The target was a bacterial cold shock domain-containing protein.

Target sequence: MSDRLNGIVKWFSNAKGYGFIQPDEGDDVFVHHADIEMDGYRTLTEGEAVTFELVDNGTKGPRAQAVRRA

Starting nanobody, numbered sequentially along the chain: QVQLVESGGGLVQAGGSLRLSCAASGRTSGIQFMGWFRQAPGKEREFVAAIELGDGITYYADSVKGRFTISRDNAKNTVYLQMNSLKPEDTAVYYCAAFSLLEDSDSEDDFDLYWGQGTQVTVSS

Predicted structure:
């Protein structure tokens, strides 16, 4: 079983393409539209349930990758 | 390359107010938003408020909406968090954060997220 996390979208700026996810456990995590996996336009909605992988990106800080709607 | 310095924390009675400040310095031209997160004892760090520096759009956590106001000065390098009607549940270390895009001409993922050292806010009953 992969180490995917569950979370709720805290907010997401459709205009800028980034936002934050509140995981079920852990600190709120940054998400960029490039890391969202979906057909069509990559966007998220506040309150939406998602799954994702938490990645430590060195000096850029931790972020969510492979973000999918739950 | 971006330094964030918070100020304005302290001890206040329930129902009181505090104003937090966060000044950014260094390579500030790429900053897209600045905001505040907090961590209460025994809890995870949670989002509080953010403001987009270009168009001034603001975001708030439900727990603070209507009580806290995020704003910026005209220089765009300093943001404020006006905290009104404070409750004991607001007791936490408040961290300033900045999201900065590095030069984006040749890389999809050129960004950094910066954090301040935190300022303690304690709300007594």

All structures and binding changes described here came from computational prediction, and none was measured.

The first variant modeled was F99W, and it appeared to impair binding to the target. In the starting design, which served as the baseline, F99 in the binder's CDR3 lay against target Y18 and F30. With tryptophan there, the complex could not be modeled reliably. The larger ring may have been hard to accommodate in this background, and the substitution was not kept.

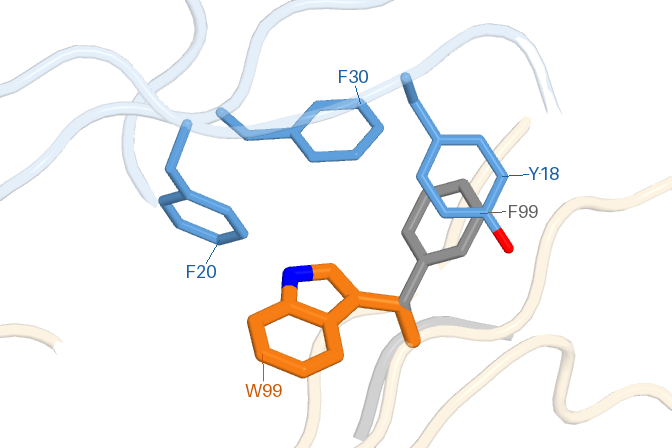
F99W is shown with target Y18, F20 and F30, with the old side chain in gray, the new one in orange and target residues in blue. In every panel, a dashed line is a polar contact in that particular model; the discussion ignores those that don't recur across predictions.

Carrying F111W+L113F, the binder was predicted to bind about as well as before. Both positions lie in CDR3. W111 preserved the contacts that F111 had made with target F30 and R63 and also reached target H32, while F113 kept the leucine's contact with target F20 and added F30. The extra aromatic surface brought no clear benefit, so the baseline stayed as it was.

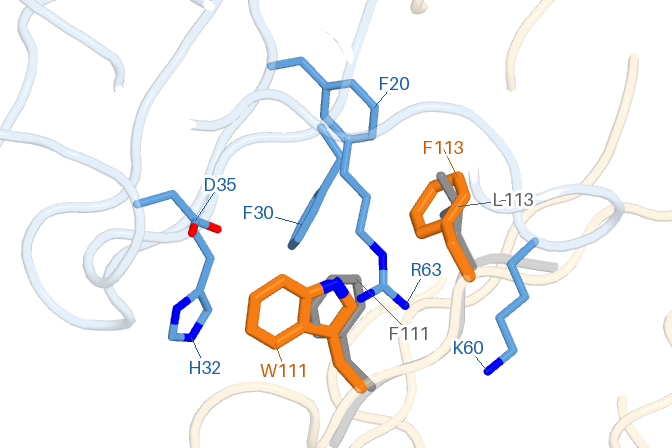
F111W+L113F is shown with target F20, F30, H32, D35, K60 and R63.

Introducing Q32D+E52I increased the binder's predicted affinity. In CDR1, Q32 had rested against target Y18, whereas D32 only grazed Y18 and K16. In CDR2, E52 had hydrogen-bonded to target S13 and contacted K16; I52 gave up the hydrogen bond, stayed against K16 and met target W11, a suitable partner for a nonpolar side chain.

Elsewhere, binder Y59 and L101 gained contacts with target S13 and H32, respectively, and binder K65 formed a salt bridge with target E46. Binder R45, D112 and L113 lost packing against target D27, K60 and F20, respectively. The gain could not be assigned to either substitution, and both entered the baseline.

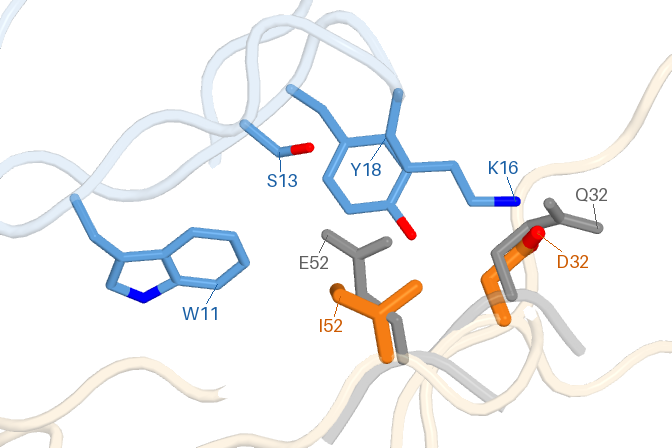
Q32D+E52I is shown with target W11, S13, K16 and Y18.

F99W+L102V, both in CDR3, made the nanobody a stronger binder in the prediction. Where F99 had contacted target Y18 and F30, W99 lay against F20 and F30. Position 102 only brushed target K60, whether leucine or valine. Binder D32 gained a hydrogen bond to target Y18, binder E108 gained one to target H33, and binder F33 reached target F30. Binder F33 and I52 lost contact with target W11, as did binder L101 with target H32.

Since F99W alone had been unfavorable in the starting design, its effect may have depended on L102V, on the earlier substitutions, or on both. The pair was carried forward.

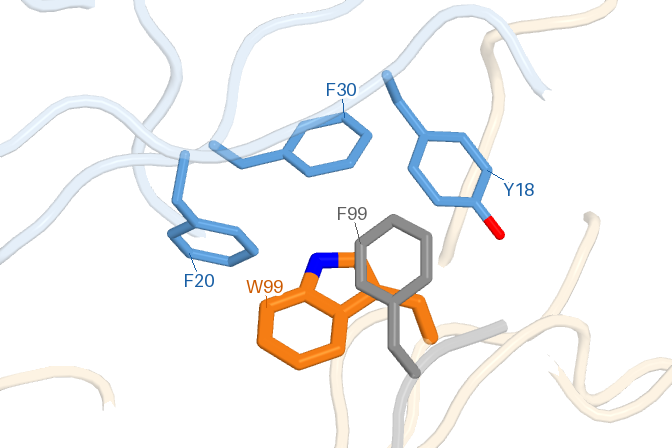
F99W is shown with target Y18, F20 and F30.

If D110Y+F111E were made, binding would probably be severely compromised. In the baseline CDR3, D110 formed a salt bridge with target K60, and F111 lay against target Y18 and F30 while making a backbone hydrogen bond to target R63. No dependable binding mode emerged for the variant, which was discarded. Removing the lysine's charge partner and placing a carboxylate beside aromatic rings were both plausible causes.

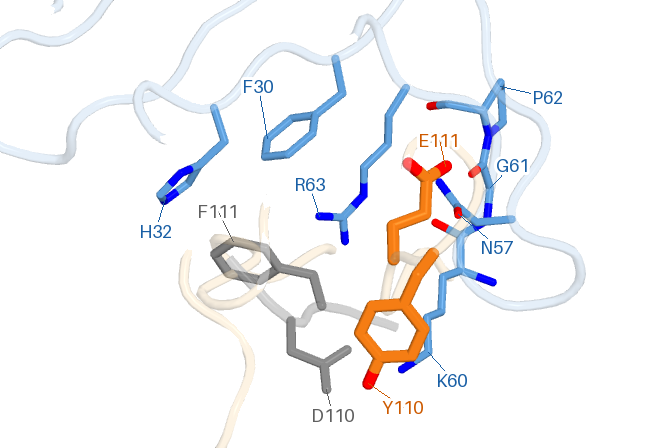
D110Y+F111E is overlaid on the baseline pose, with target F30, H32, N57, K60, G61, P62 and R63.

The next variant, F33Y, appeared in the model to impair binding greatly. F33 in the binder's CDR1 sat among target Y18, F20 and F30, and with tyrosine the binder's placement became uncertain. The added hydroxyl may have lacked room or a polar partner in this aromatic patch. The baseline retained F33.

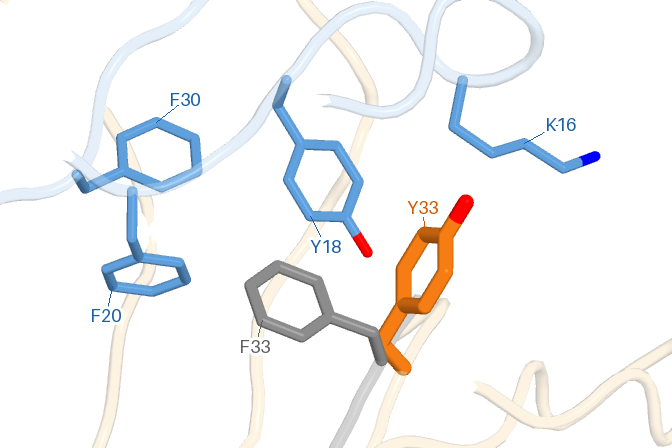
F33Y is shown with target K16, Y18, F20 and F30.

With the reversion D32Q, the binder was predicted to bind less readily. In the baseline, binder D32 now formed a salt bridge with target K16 and both packed against and hydrogen-bonded to target Y18. Glutamine kept only a marginal contact with Y18, and the salt bridge between binder D112 and target K60 also disappeared. This single substitution suggested that the short, negatively charged side chain was useful in its own right, and D32 was kept.

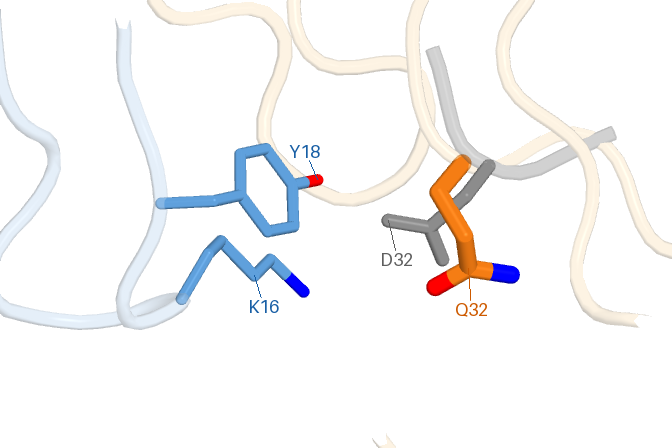
D32Q is shown with target K16 and Y18.

Introducing D32Y+E108T sharply decreased the predicted affinity. The substitutions removed the carboxylate that engaged target K16 and Y18, along with the CDR3 glutamate that lay against target H32 and hydrogen-bonded to target H33. The resulting complex was too uncertain to interpret, so this variant could not show which loss mattered more. Neither substitution was adopted.

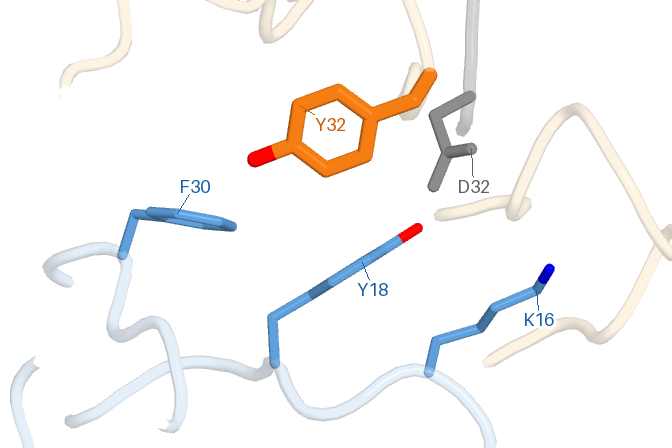
D32Y is shown with target K16, Y18 and F30.

D110S+L113I left the nanobody a much weaker binder in the prediction. S110 made no stable contact with the target, whereas D110 had paired with target K60. I113 settled against K60, where L113 had only skimmed target T59, K60 and G61. The hydrogen bond from binder E108 to target H33 was lost, as was a potentially repulsive approach between binder D109 and target D35. The lost polar bonds probably outweighed any benefit, and the baseline was unchanged.

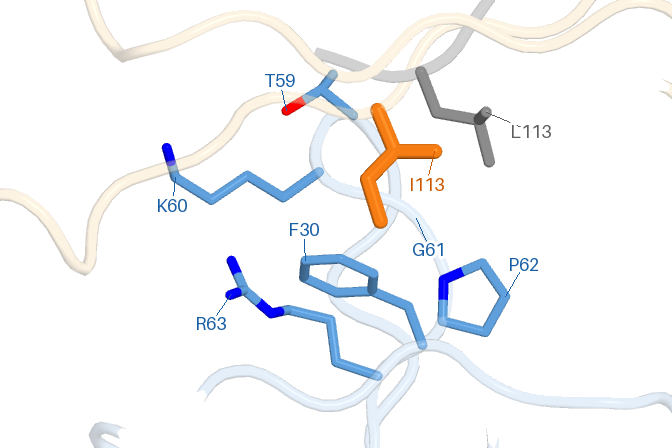
L113I is shown with target F30, T59, K60, G61, P62 and R63.

Were Y59F+D110W made, binding would be expected to suffer greatly. Y59 in the binder's CDR2 had contacted target W11 and S13, and binder D110 had supplied a salt bridge to target K60. The variant could not be placed on the target with confidence and was set aside. It again lacked the aspartate at 110, although loss of the tyrosine hydroxyl may also have contributed.

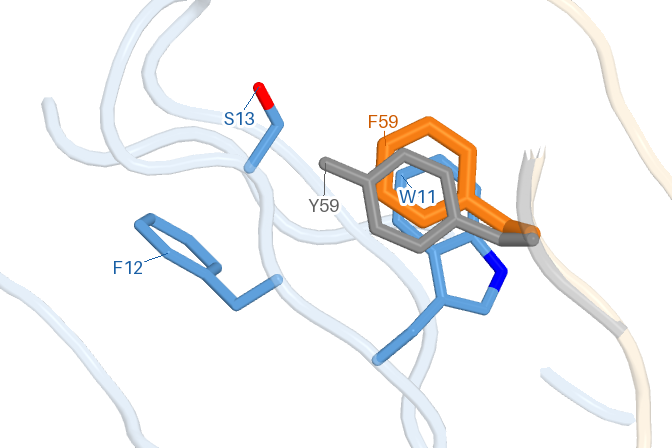
Y59F is overlaid on the baseline pose, with target W11, F12 and S13.

D32Y was then modeled alone, and it appeared to impair binding severely. No reliable complex was obtained once binder D32, with its bonds to target K16 and Y18, was replaced. This substitution was therefore sufficient for a large predicted loss without E108T, whose own effect remained unknown. Like glutamine, tyrosine offered no negative charge to the lysine, and D32 stayed in the baseline.

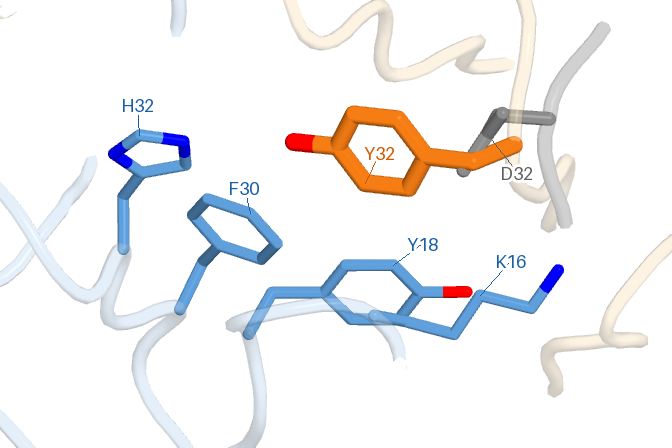
D32Y is shown with target K16, Y18, F30 and H32.

Bearing F33P, the binder was predicted to bind far less readily. Proline removed the binder ring that had contacted target Y18, F20 and F30, and the prediction gave no trustworthy arrangement of the two proteins. Besides offering less nonpolar surface, proline restricts the backbone and may have distorted CDR1. It was not retained.

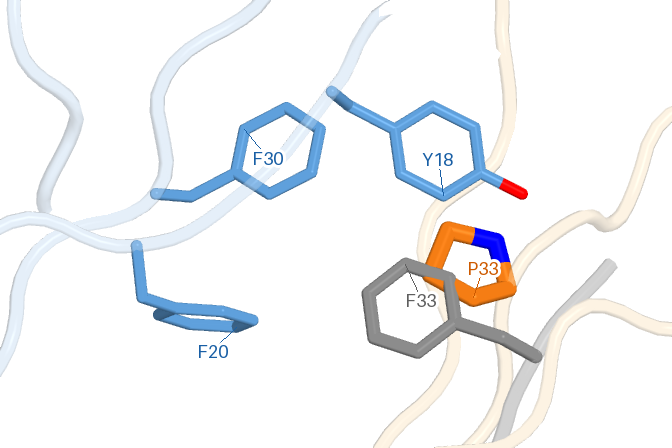
F33P is shown with target Y18, F20 and F30.

Introducing L113Q increased the predicted affinity. Binder L113 had made only glancing contacts with target T59, K60 and G61. Q113 packed against K60 and G61 and hydrogen-bonded to the backbone of target K60 and P62, while binder D109 gained a contact with target A34. An amide can bond to exposed main-chain groups in a way that leucine cannot, which probably explained the improvement. This variant became the baseline.

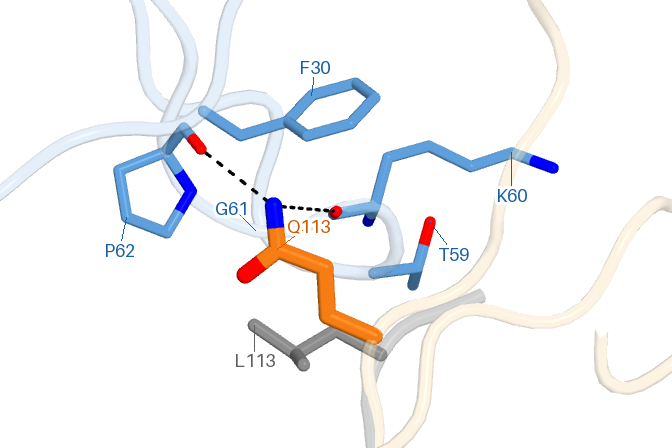
L113Q is shown with target F30, T59, K60, G61 and P62.

D32Y+D110Q left the nanobody a far weaker predicted binder. Here Y32 did lie against target Y18, but it lacked the aspartate's hydrogen bond and its salt bridge to target K16. Q110 lost the salt bridge to target K60 and only grazed target N57 and R63. Binder E108 also lost its contacts with target H32 and H33, and binder D109 its salt bridge to target R63.

A new salt bridge from binder D55 to target K16 and a contact between binder F111 and target H32 apparently did not compensate. Because D32Y alone had been strongly unfavorable, the cost of D110Q could not be judged. Neither was kept.

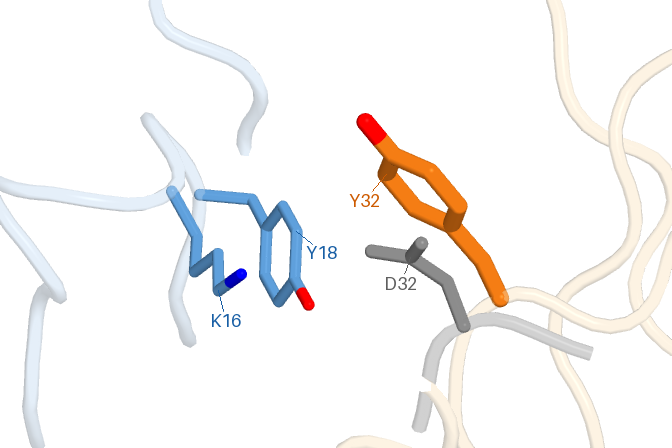
D32Y is shown with target K16 and Y18.

If F33L were made, binding would probably be compromised. Binder L33 kept the contact with target Y18 and reached W11, but no longer met F20 or F30. The salt bridge between binder E46 and target K10 was also lost. Leucine was less damaging than tyrosine or proline had been, suggesting that a flexible nonpolar side chain could partly stand in for the phenyl ring. F33 remained in place.

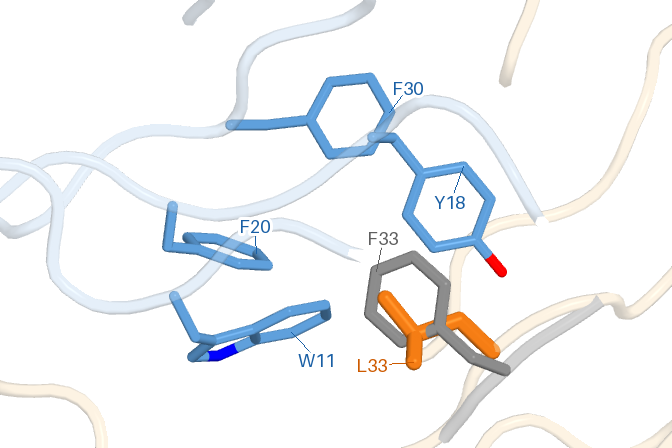
F33L is shown with target W11, Y18, F20 and F30.

When D109Q+Q113V was modeled, it appeared to impair binding greatly. In CDR3, Q109 preserved the contact with target H32 and the backbone hydrogen bond to target R63, but lost the salt bridge to R63 and the packing against A34 and R63. V113 could not reproduce the glutamine's hydrogen bonds and merely brushed target T59, K60 and G61. Binder D112 also lost its salt bridge to target K60. Relieving the like-charge approach of binder D109 to target D35 apparently did not offset these losses, and the variant was discarded.

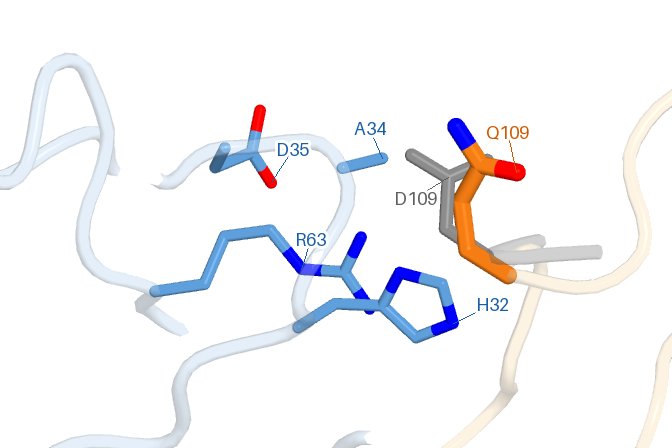
D109Q is shown with target H32, A34, D35 and R63.

The best design overall carried Q32D+E52I+F99W+L102V+L113Q. Its interface was modeled with confidence, and it was predicted to bind far better than the starting nanobody.

Final sequence: QVQLVESGGGLVQAGGSLRLSCAASGRTSGIDFMGWFRQAPGKEREFVAAIILGDGITYYADSVKGRFTISRDNAKNTVYLQMNSLKPEDTAVYYCAAWSLVEDSDSEDDFDQYWGQGTQVTVSS

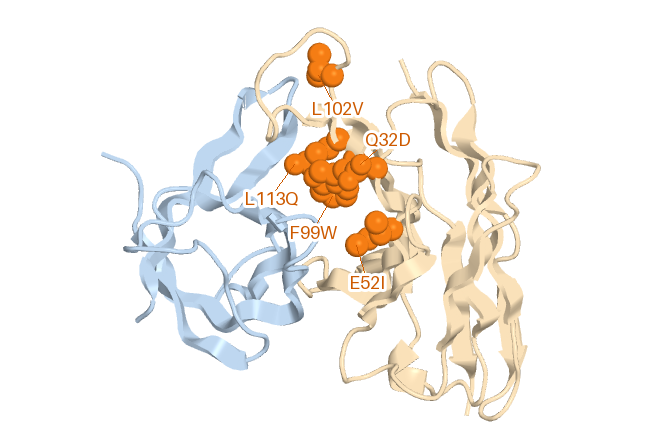
The whole final complex is shown with the target in pale blue, the binder in pale orange and the side chains that differ from the start as orange spheres.

Overall, the predictions favored aromatic binder side chains over target Y18, F20 and F30, supplied by F33, W99 and F111 with support from framework F37. Position 33 preferred phenylalanine to every replacement tried, while tryptophan at 99 was favorable only alongside other substitutions. Binder F47 and Y59 covered target W11, and binder R45 and F47 made backbone hydrogen bonds in the target's D27–D28 loop, although these framework residues were never varied.

Around the aromatic patch, the predictions favored acidic binder residues facing the target's basic ones: D32 at K16, D109 at R63, and D110 and D112 at K60. Of these, only D32 was tested alone, although every variant that replaced D109 or D110 fared much worse. Position 113 favored glutamine, which could hydrogen-bond to the target backbone at K60 and P62. The changes to avoid, by these predictions, were removing those charges, putting tyrosine at binder position 32 or 33, and putting proline at 33. Enlarging the side chains at binder positions 111 and 113 together offered no predicted gain.